Binding a Daphnia CUB domain with an antibody Fv

The target is a CUB domain-containing protein from Daphnia: MIQFRTPEIKNSKTFNWRITTITPTVQYLVGEKGTLKSPNYPATYPDSSDFRWNIVTAPHTKIQLLFALLETQEEFDFLYVYDGPTINSQLLLEKSGSEPLPFAVNSSTNQVLVRLTSDEAKAFPGFLAVYSTL

The starting antibody Fv is: VH: EVQLVQSGAEVKKPGESLKISCQAFGYGEILEDIEWIRQMPGQGLEWIGLINTIVSYINYNENFKGQATLSADKSSSTAYLQWSSLKASDTAMYFCARIDPDKPRQQVLLYWGQGTMVTVSS VL: DVVMTQTPLSLPVTPGEPASISCTSGQSIVNGVGTSMLHWYLQKPGQSPKLLIYKVSNRASGVPDRFSGSGSGTDFTLKISRVEAEDVGVYFCSQNLEYPVTFGQGTKLEIK

Computed backbone of the complex, before any changes:
Amino acid sequence: MIQFRTPEIKNSKTFNWRITTITPTVQYLVGEKGTLKSPNYPATYPDSSDFRWNIVTAPHTKIQLLFALLETQEEFDFLYVYDGPTINSQLLLEKSGSEPLPFAVNSSTNQVLVRLTSDEAKAFPGFLAVYSTL
Amino acid sequence: EVQLVQSGAEVKKPGESLKISCQAFGYGEILEDIEWIRQMPGQGLEWIGLINTIVSYINYNENFKGQATLSADKSSSTAYLQWSSLKASDTAMYFCARIDPDKPRQQVLLYWGQGTMVTVSS
Amino acid sequence: DVVMTQTPLSLPVTPGEPASISCTSGQSIVNGVGTSMLHWYLQKPGQSPKLLIYKVSNRASGVPDRFSGSGSGTDFTLKISRVEAEDVGVYFCSQNLEYPVTFGQGTKLEIK
Repeated sequence: MIQFRTPEIKNSKTFNWRITTITPTVQYLVGEKGTLKSPNYPATYPDSSDFRWNIVTAPHTKIQLLFALLETQEEFDFLYVYDGPTINSQLLLEKSGSEPLPFAVNSSTNQVLVRLTSDEAKAFPGFLAVYSTL
Repeated sequence: EVQLVQSGAEVKKPGESLKISCQAFGYGEILEDIEWIRQMPGQGLEWIGLINTIVSYINYNENFKGQATLSADKSSSTAYLQWSSLKASDTAMYFCARIDPDKPRQQVLLYWGQGTMVTVSS
Repeated sequence: DVVMTQTPLSLPVTPGEPASISCTSGQSIVNGVGTSMLHWYLQKPGQSPKLLIYKVSNRASGVPDRFSGSGSGTDFTLKISRVEAEDVGVYFCSQNLEYPVTFGQGTKLEIK
């Protein structure tokens, strides 16, 4: 495989050349309970991506997320959970790498944002999760 | 490097409206969130509100509802602050700012525009 | 609204000497995972505010290690171990646990 190389404008420009447009892909999950998974699960998620799941439950309720599996490229590809609808909401979870045992994340609101980011290389199965209203 | 560039200073009379812009620069930069803060002369900082264009979310400081309107044009990576019926007390430096989506542990305003001075006088 | 109170509001300092700024929140600013959402900004003359310290004690990129933050509960402190001429400006504490985001009144640090 021929490695993609930065142009010979490599002086201070190498990092600028690697800037790419990553448009977040947003999916809405509305209802009392549901399932979410990384793209292509159980195959590998796409590289250079920003996938988002906005979960919305009834007003005055809270959300429990149960992750059955997490497997991403450690230190490069991340799963985030926010206690609210935007990346400005309080961060509940930031994880990368493997989590073979199930784990839960509880919100304080009726909206949660789940976000999976990936870099240019090495993709993994990602995650499988369910949510329910508390 | 991400930069936020704001429109130029404005001199207004009471009762006029204001529309100032904040444009994001940087290869591949997607305008997602912008927060607006003002600073009255010789005073502290006052949060006006937040717009997030990915989920069409706006949150206003209650003190400015009915006066401030936040909007954005994703195709030009530009956010706007509109202010209706200006008063002399609205004389201030107006800043746009945003978080770094690639540094989610920080969750703080990291990038700030240079500010837009708005002077409201008769 | 969460009221943020800074002291002192004016802080003249001889170069090379330490400086300390206090910030008190009117209510808890601890989020659901135990993190205090307390941040410090420096606004140098003629400039926009710039992040200095986030989440109580974490220095932003490029901030010299002479700056440190500490505190818990509702009481927080920014310290400068040895003030330099480039440190002149107005220091603001801020909370972003709850909307609206609120700021302290500012502490103007000057060289005497």

Numbering is sequential along each chain. Antibody residues are labelled VH or VL, and unlabelled residues belong to the target. All structures and binding outcomes here are computed, and none has been measured.

The site centres on the target loop from P85 to L91. VH D33 and VH E35 hydrogen bond to N88, VH Y57 lies against P85 and T86, and VH I99 covers I87 and N88, while the VL loops meet Q90. On the neighbouring strands, R52 forms a salt bridge with VH E32, and E94 with VH R105. Each candidate is made from the best design so far, called the parent sequence, and compared with it.

It would seem from the prediction that VH Y27N + G28N + D33N leaves affinity far lower. No reliable pose emerges. Asparagine removes the charge from a hydrogen-bond partner of N88, a plausible cost, though the two peripheral mutations may contribute.

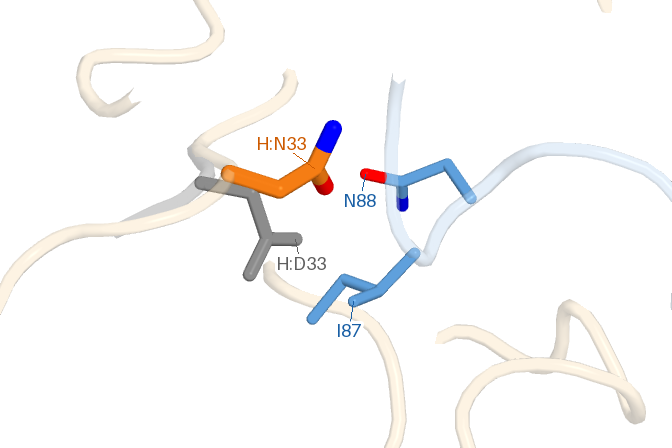
VH D33N laid onto the parent's pose near I87 and N88, with the old side chain gray, the new one orange and target residues blue. Here and below, any dashes link polar atoms that lie close in one sampled model; the text goes by what most predictions agree on, which may be fewer bonds.

The VH Y27Q + D102N candidate's predicted affinity probably stays level with the parent sequence. The two positions only graze I19 and R115, respectively, before and after, so neither ring nor charge appears to matter much here.

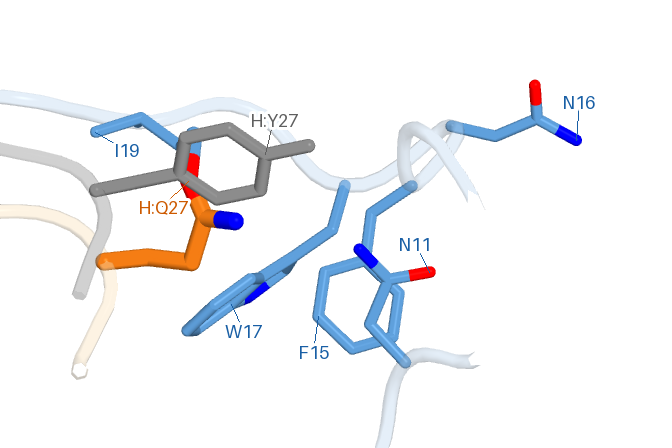
VH Y27Q with N16, W17 and I19.

Note on VH E32D + VH P101M + VL N96D: predicted binding goes down sharply. The complex cannot be placed with confidence. The shorter VH D32 may fail to reach R52, but the other mutations alter residues whose backbones bond to R115 and Q90.

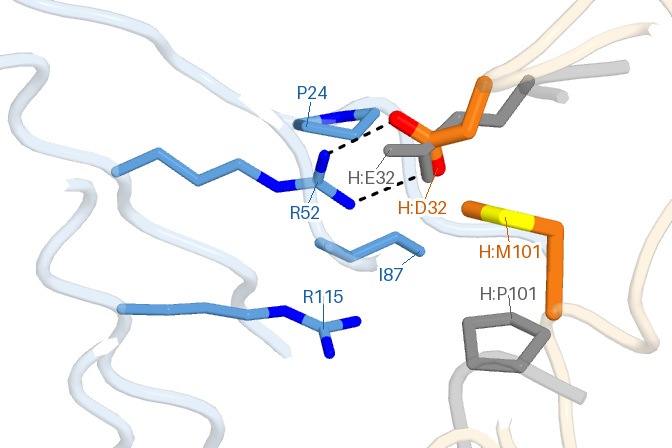
VH E32D + P101M with R52, I87 and R115.

For VH N52P + VL Y99F, the modelled interface binds much worse, again without a dependable pose. Proline may distort CDR-H2 where VH N52 rested on T86, and phenylalanine removes a hydroxyl from a residue near N88.

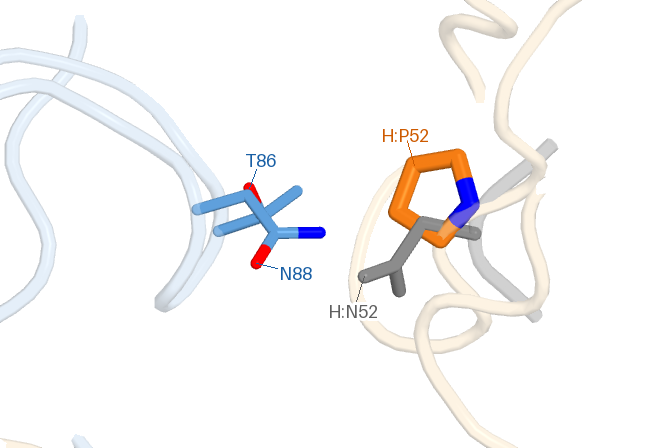
VH N52P with T86 and N88.

It would seem that VH Y27W + I30M leaves computed affinity where it was. The pose shifts, VH W27 brushes R5 and T21, and VH M30 loses the isoleucine's contact with T21. This edge appears tolerant of hydrophobic substitutions.

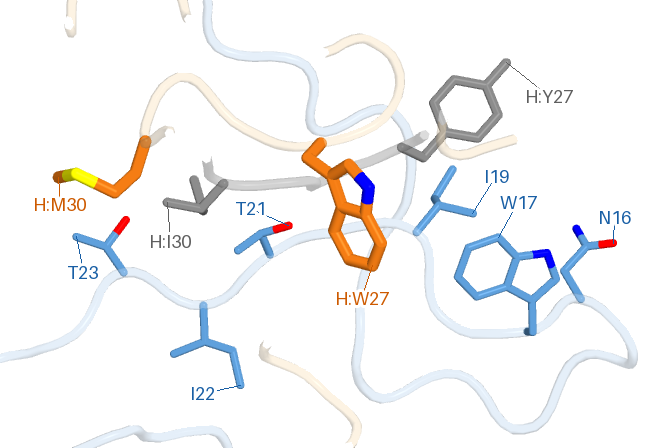
VH Y27W + I30M with W17, I19 and T21.

With VH D33W + VH N52R + VL Y99F, predicted affinity sinks far below the parent sequence. There is no trustworthy pose, but tryptophan and arginine plausibly crowd N88 and T86, where shorter residues fitted.

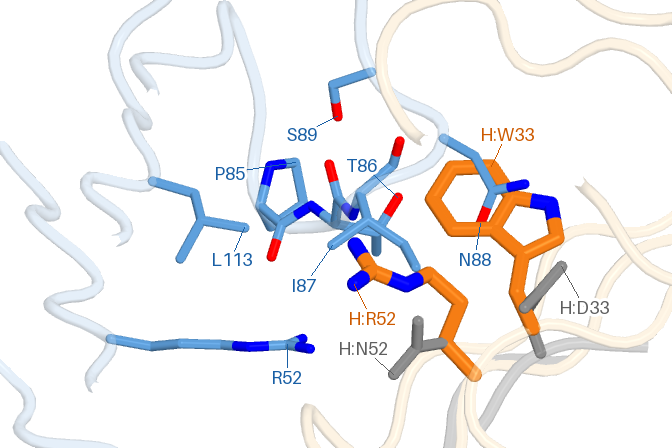
VH D33W + N52R laid onto the parent's pose near T86, I87 and N88.

Note on VH D33Y + V55F: predicted binding drops steeply, and the pose is uncertain. One ring replaces a hydrogen-bond partner of N88, and the other replaces a valine already close to Y28, N54, P85 and T86. Either may be too large.

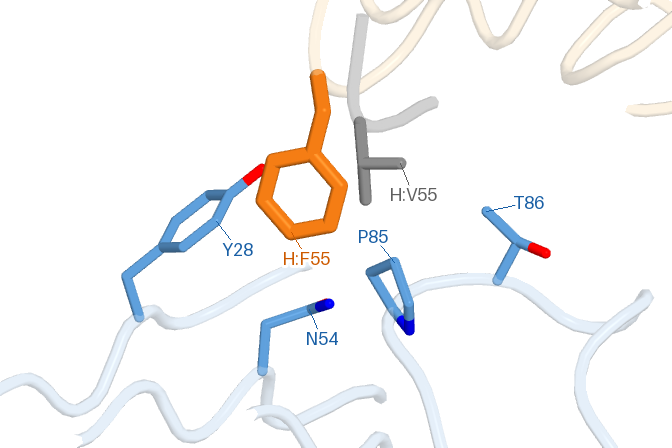
VH V55F laid onto the parent's pose near Y28, N54, P85 and T86.

For VH E29D + N52D, the modelled interface binds far better, and this becomes the parent sequence. VH D29 lightly touches I2 and T21, where glutamate had no steady partner. VH D52 lies on T86 as asparagine did, adding charge at nearly the same size. Elsewhere, VH R105 settles onto F78 and Y80, the backbone bond to Q90 passes from VL N96 to VL G32, and VH D33 loses its packing against N88. The gain may come from this wider adjustment, and neither mutation can be credited alone.

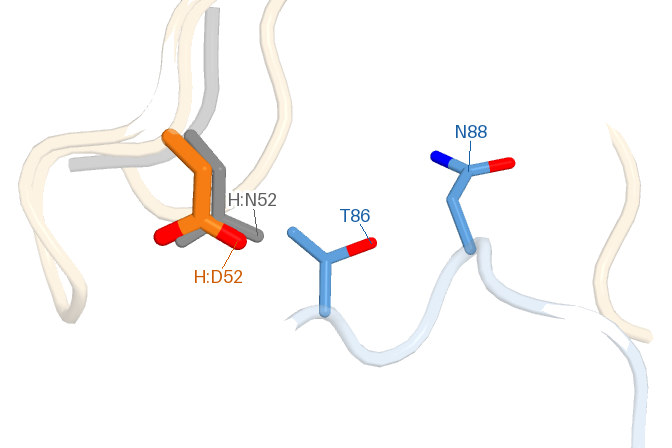
VH N52D with T86 and N88.

It would seem that VH L50Y + Q107K leaves predicted affinity much lower. VH Y50 gains a hydrogen bond to T86, while VH K107 bonds to the backbone of N88 instead of I87 and S89. The pose moves, parting VH R105 from F78 and Y80 and breaking the VL G32 bond to Q90. Glutamine both donates and accepts hydrogen bonds, which may suit this backbone better than lysine, a donor only.

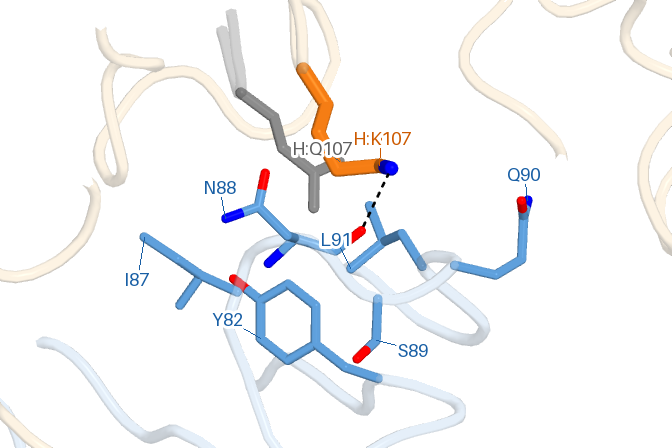
VH Q107K with I87, N88 and S89.

The VH D33Q + VH R105A + VL L97Y candidate's computed affinity probably sinks below the parent sequence. VH Q33 bonds to both T86 and N88, and VL Y97 stays against Q90. VH A105, however, gives up the E94 salt bridge and the packing on F78 and Y80, and nearby CDR-H3 contacts with R115 and Y80 go too. Those losses are the likeliest cause.

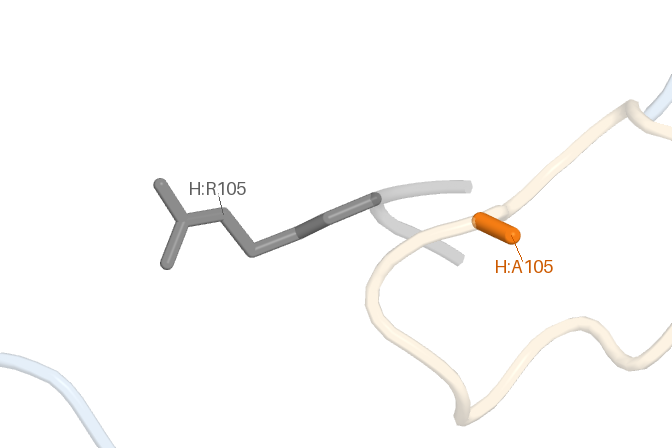
VH R105A, with the old binder laid onto the new pose.

Note on VH I30E + VL G32Q: modelled binding goes down. VH E30 leaves the hydrophobic I2. VL Q32 reaches D83 and L92 in a shifted pose, but forfeits glycine's backbone bonds to Q90 and L91, and VL V33 comes off L91. The new contacts apparently do not repay these losses.

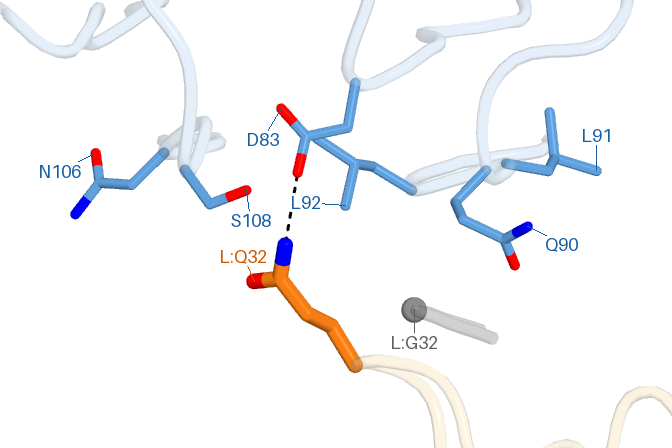
VL G32Q with D83, Q90, L91 and L92.

For VH P101A + D102T + R105Q, the interface is predicted to bind about the same. VH A101 keeps the backbone bond to R115, and VH T102, like the aspartate, has no steady partner. VH Q105 only skims Y80 and E94, while VH Q107 gains contact with L91. The arginine is dispensable in this combination, so its loss alone may not explain the earlier VH R105A result.

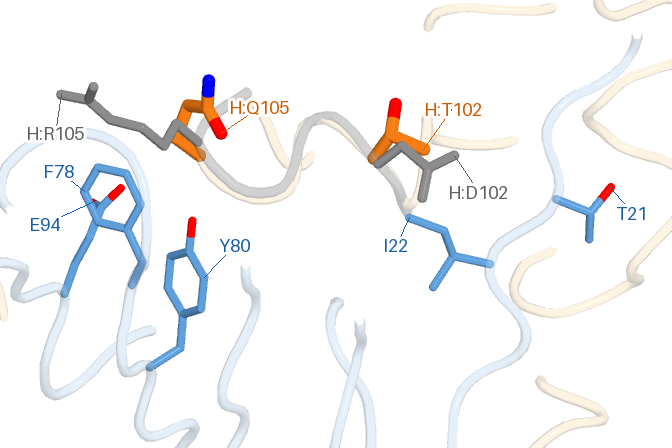
VH D102T + R105Q with F78, Y80 and E94.

It would seem that VH P101Y + VL N31S + VL G32S leaves expected affinity far lower. VH Y101 retains the contacts with I87 and R115, but VL S31 loses Q90, and VL S32, though bonded to Q90, lacks the backbone pairing with L91. The pose shifts and CDR-H3 exchanges several contacts. Both the altered VL loop and the tyrosine's bulk are suspects.

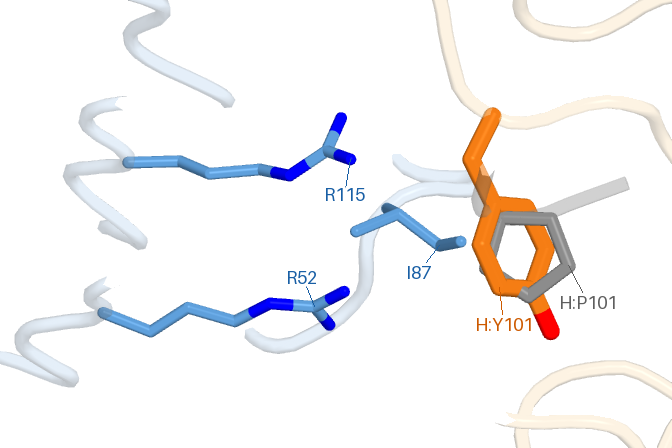
VH P101Y with R52, I87 and R115.

The VH I30Y + D33S + P101G candidate's predicted affinity probably rises above the parent sequence, and all three mutations are carried forward. VH Y30 still lies on I2, VH S33 still bonds to N88, and VH G101 keeps the backbone bond to R115 while releasing I87. Around them, VH I99 gains packing on N88, VH D102 forms a salt bridge with R115, and VH K103 meets F78, as VH P104 and VH R105 leave the aromatic patch. Glycine's flexibility may let CDR-H3 reseat, although no candidate isolates it.

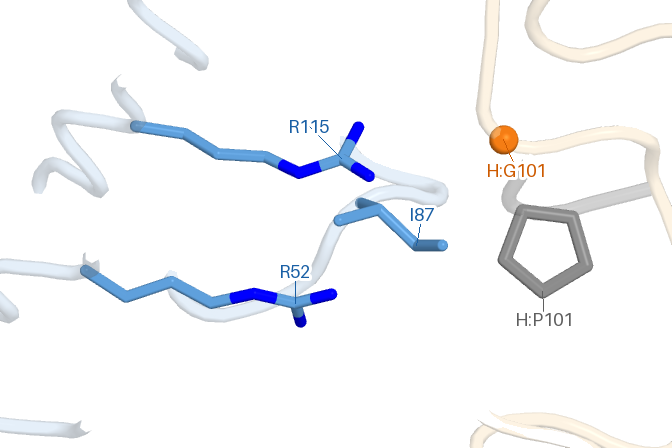
VH P101G with R52, I87 and R115.

Note on VH Y27R + VH L50N + VL G32T: computed binding falls a long way. VH R27 abandons I19, on which the tyrosine now packs, and VH N50 hardly reaches N88. VL T32 bonds to the L91 backbone and touches L92, but glycine's bond to Q90 is gone, along with the VL N31 contact there. Any of these losses could contribute.

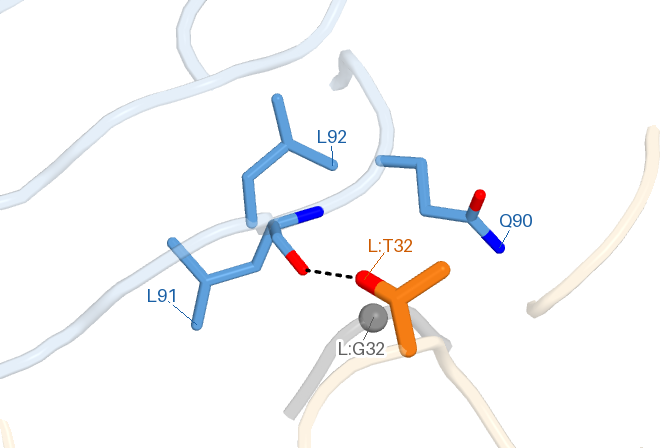
VL G32T with Q90, L91 and L92.

For VL N31Y + Y99N, the modelled interface binds much worse. VL Y31 adds contacts with D83 and L92, while VL N99 loses the tyrosine's packing and hydrogen bond at N88. The pose shifts, breaking the VH D102 salt bridge and packing at I19 and F78. The new ring may win local contacts at the expense of the overall fit.

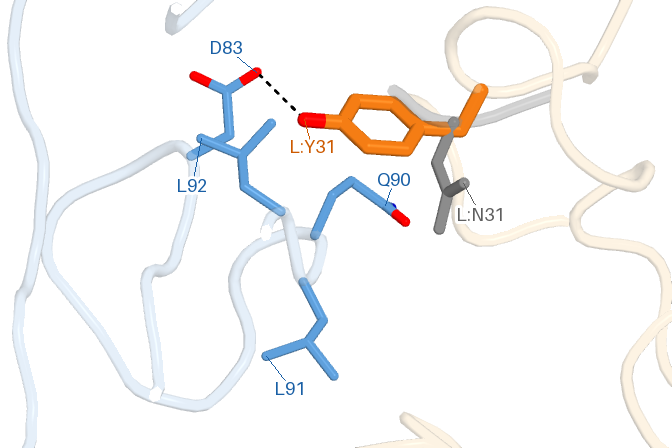
VL N31Y near D83, Q90 and L92, with the old binder laid onto the new pose.

It would seem that VH S33D + VH G101T + VL Y99V leaves predicted affinity about where it was, so the parent sequence stays. VH D33 bonds to N88, and VH T101 keeps the R115 bond while adding contact with I87. VL V99 scarcely touches N88, and VH K103 loses its salt bridge to E94. Gains may offset losses, but VL Y99 does not appear indispensable.

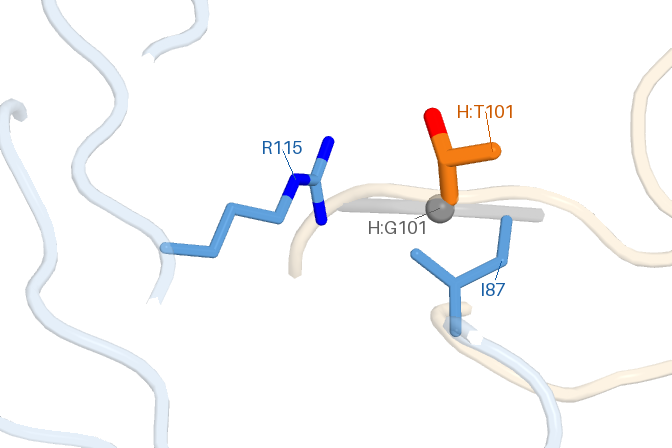
VH G101T with I87 and R115.

The best design overall carries VH E29D + I30Y + D33S + N52D + P101G and is predicted to bind far better than the start, with a confidently modelled interface: VH: EVQLVQSGAEVKKPGESLKISCQAFGYGDYLESIEWIRQMPGQGLEWIGLIDTIVSYINYNENFKGQATLSADKSSSTAYLQWSSLKASDTAMYFCARIDGDKPRQQVLLYWGQGTMVTVSS VL: DVVMTQTPLSLPVTPGEPASISCTSGQSIVNGVGTSMLHWYLQKPGQSPKLLIYKVSNRASGVPDRFSGSGSGTDFTLKISRVEAEDVGVYFCSQNLEYPVTFGQGTKLEIK

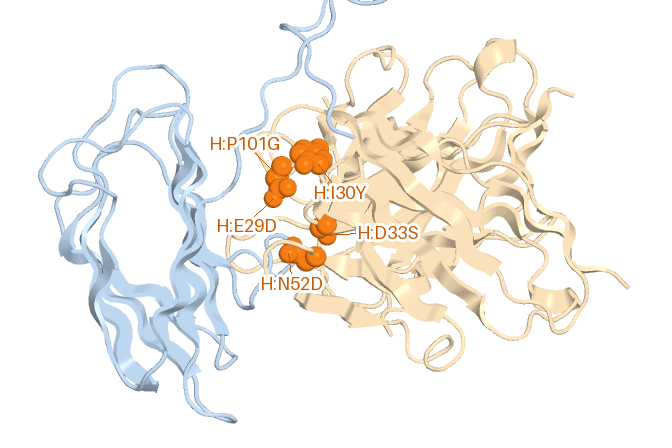
The final complex, with the target pale blue, the binder pale orange and side chains that differ from the start as orange spheres.

The predictions favor a binder that fits closely around the P85 to L91 loop. N88 takes hydrogen bonds from VH E35 and a small serine or aspartate at VH 33, with VH L50 and VH I99 packed beside it. VH D52, VH V55 and VH Y57 cover P85 and T86, and VH Q107 bonds to the loop's backbone. At Q90 and L91, the favored pair is VL N31 and VL G32, since every candidate replacing either fares worse, though always alongside other mutations.

Around this core, the models favor complementary charges: VH E32 for R52, VH D102 for R115 and VH K103 for E94, although the CDR-H3 salt bridges can be traded. VH 101 bonds through its backbone and does best with a small residue. The changes to avoid, as far as combined mutations can show, are bulk at VH 33 or VH 101, proline or arginine at VH 52, and any side chain at VL 32.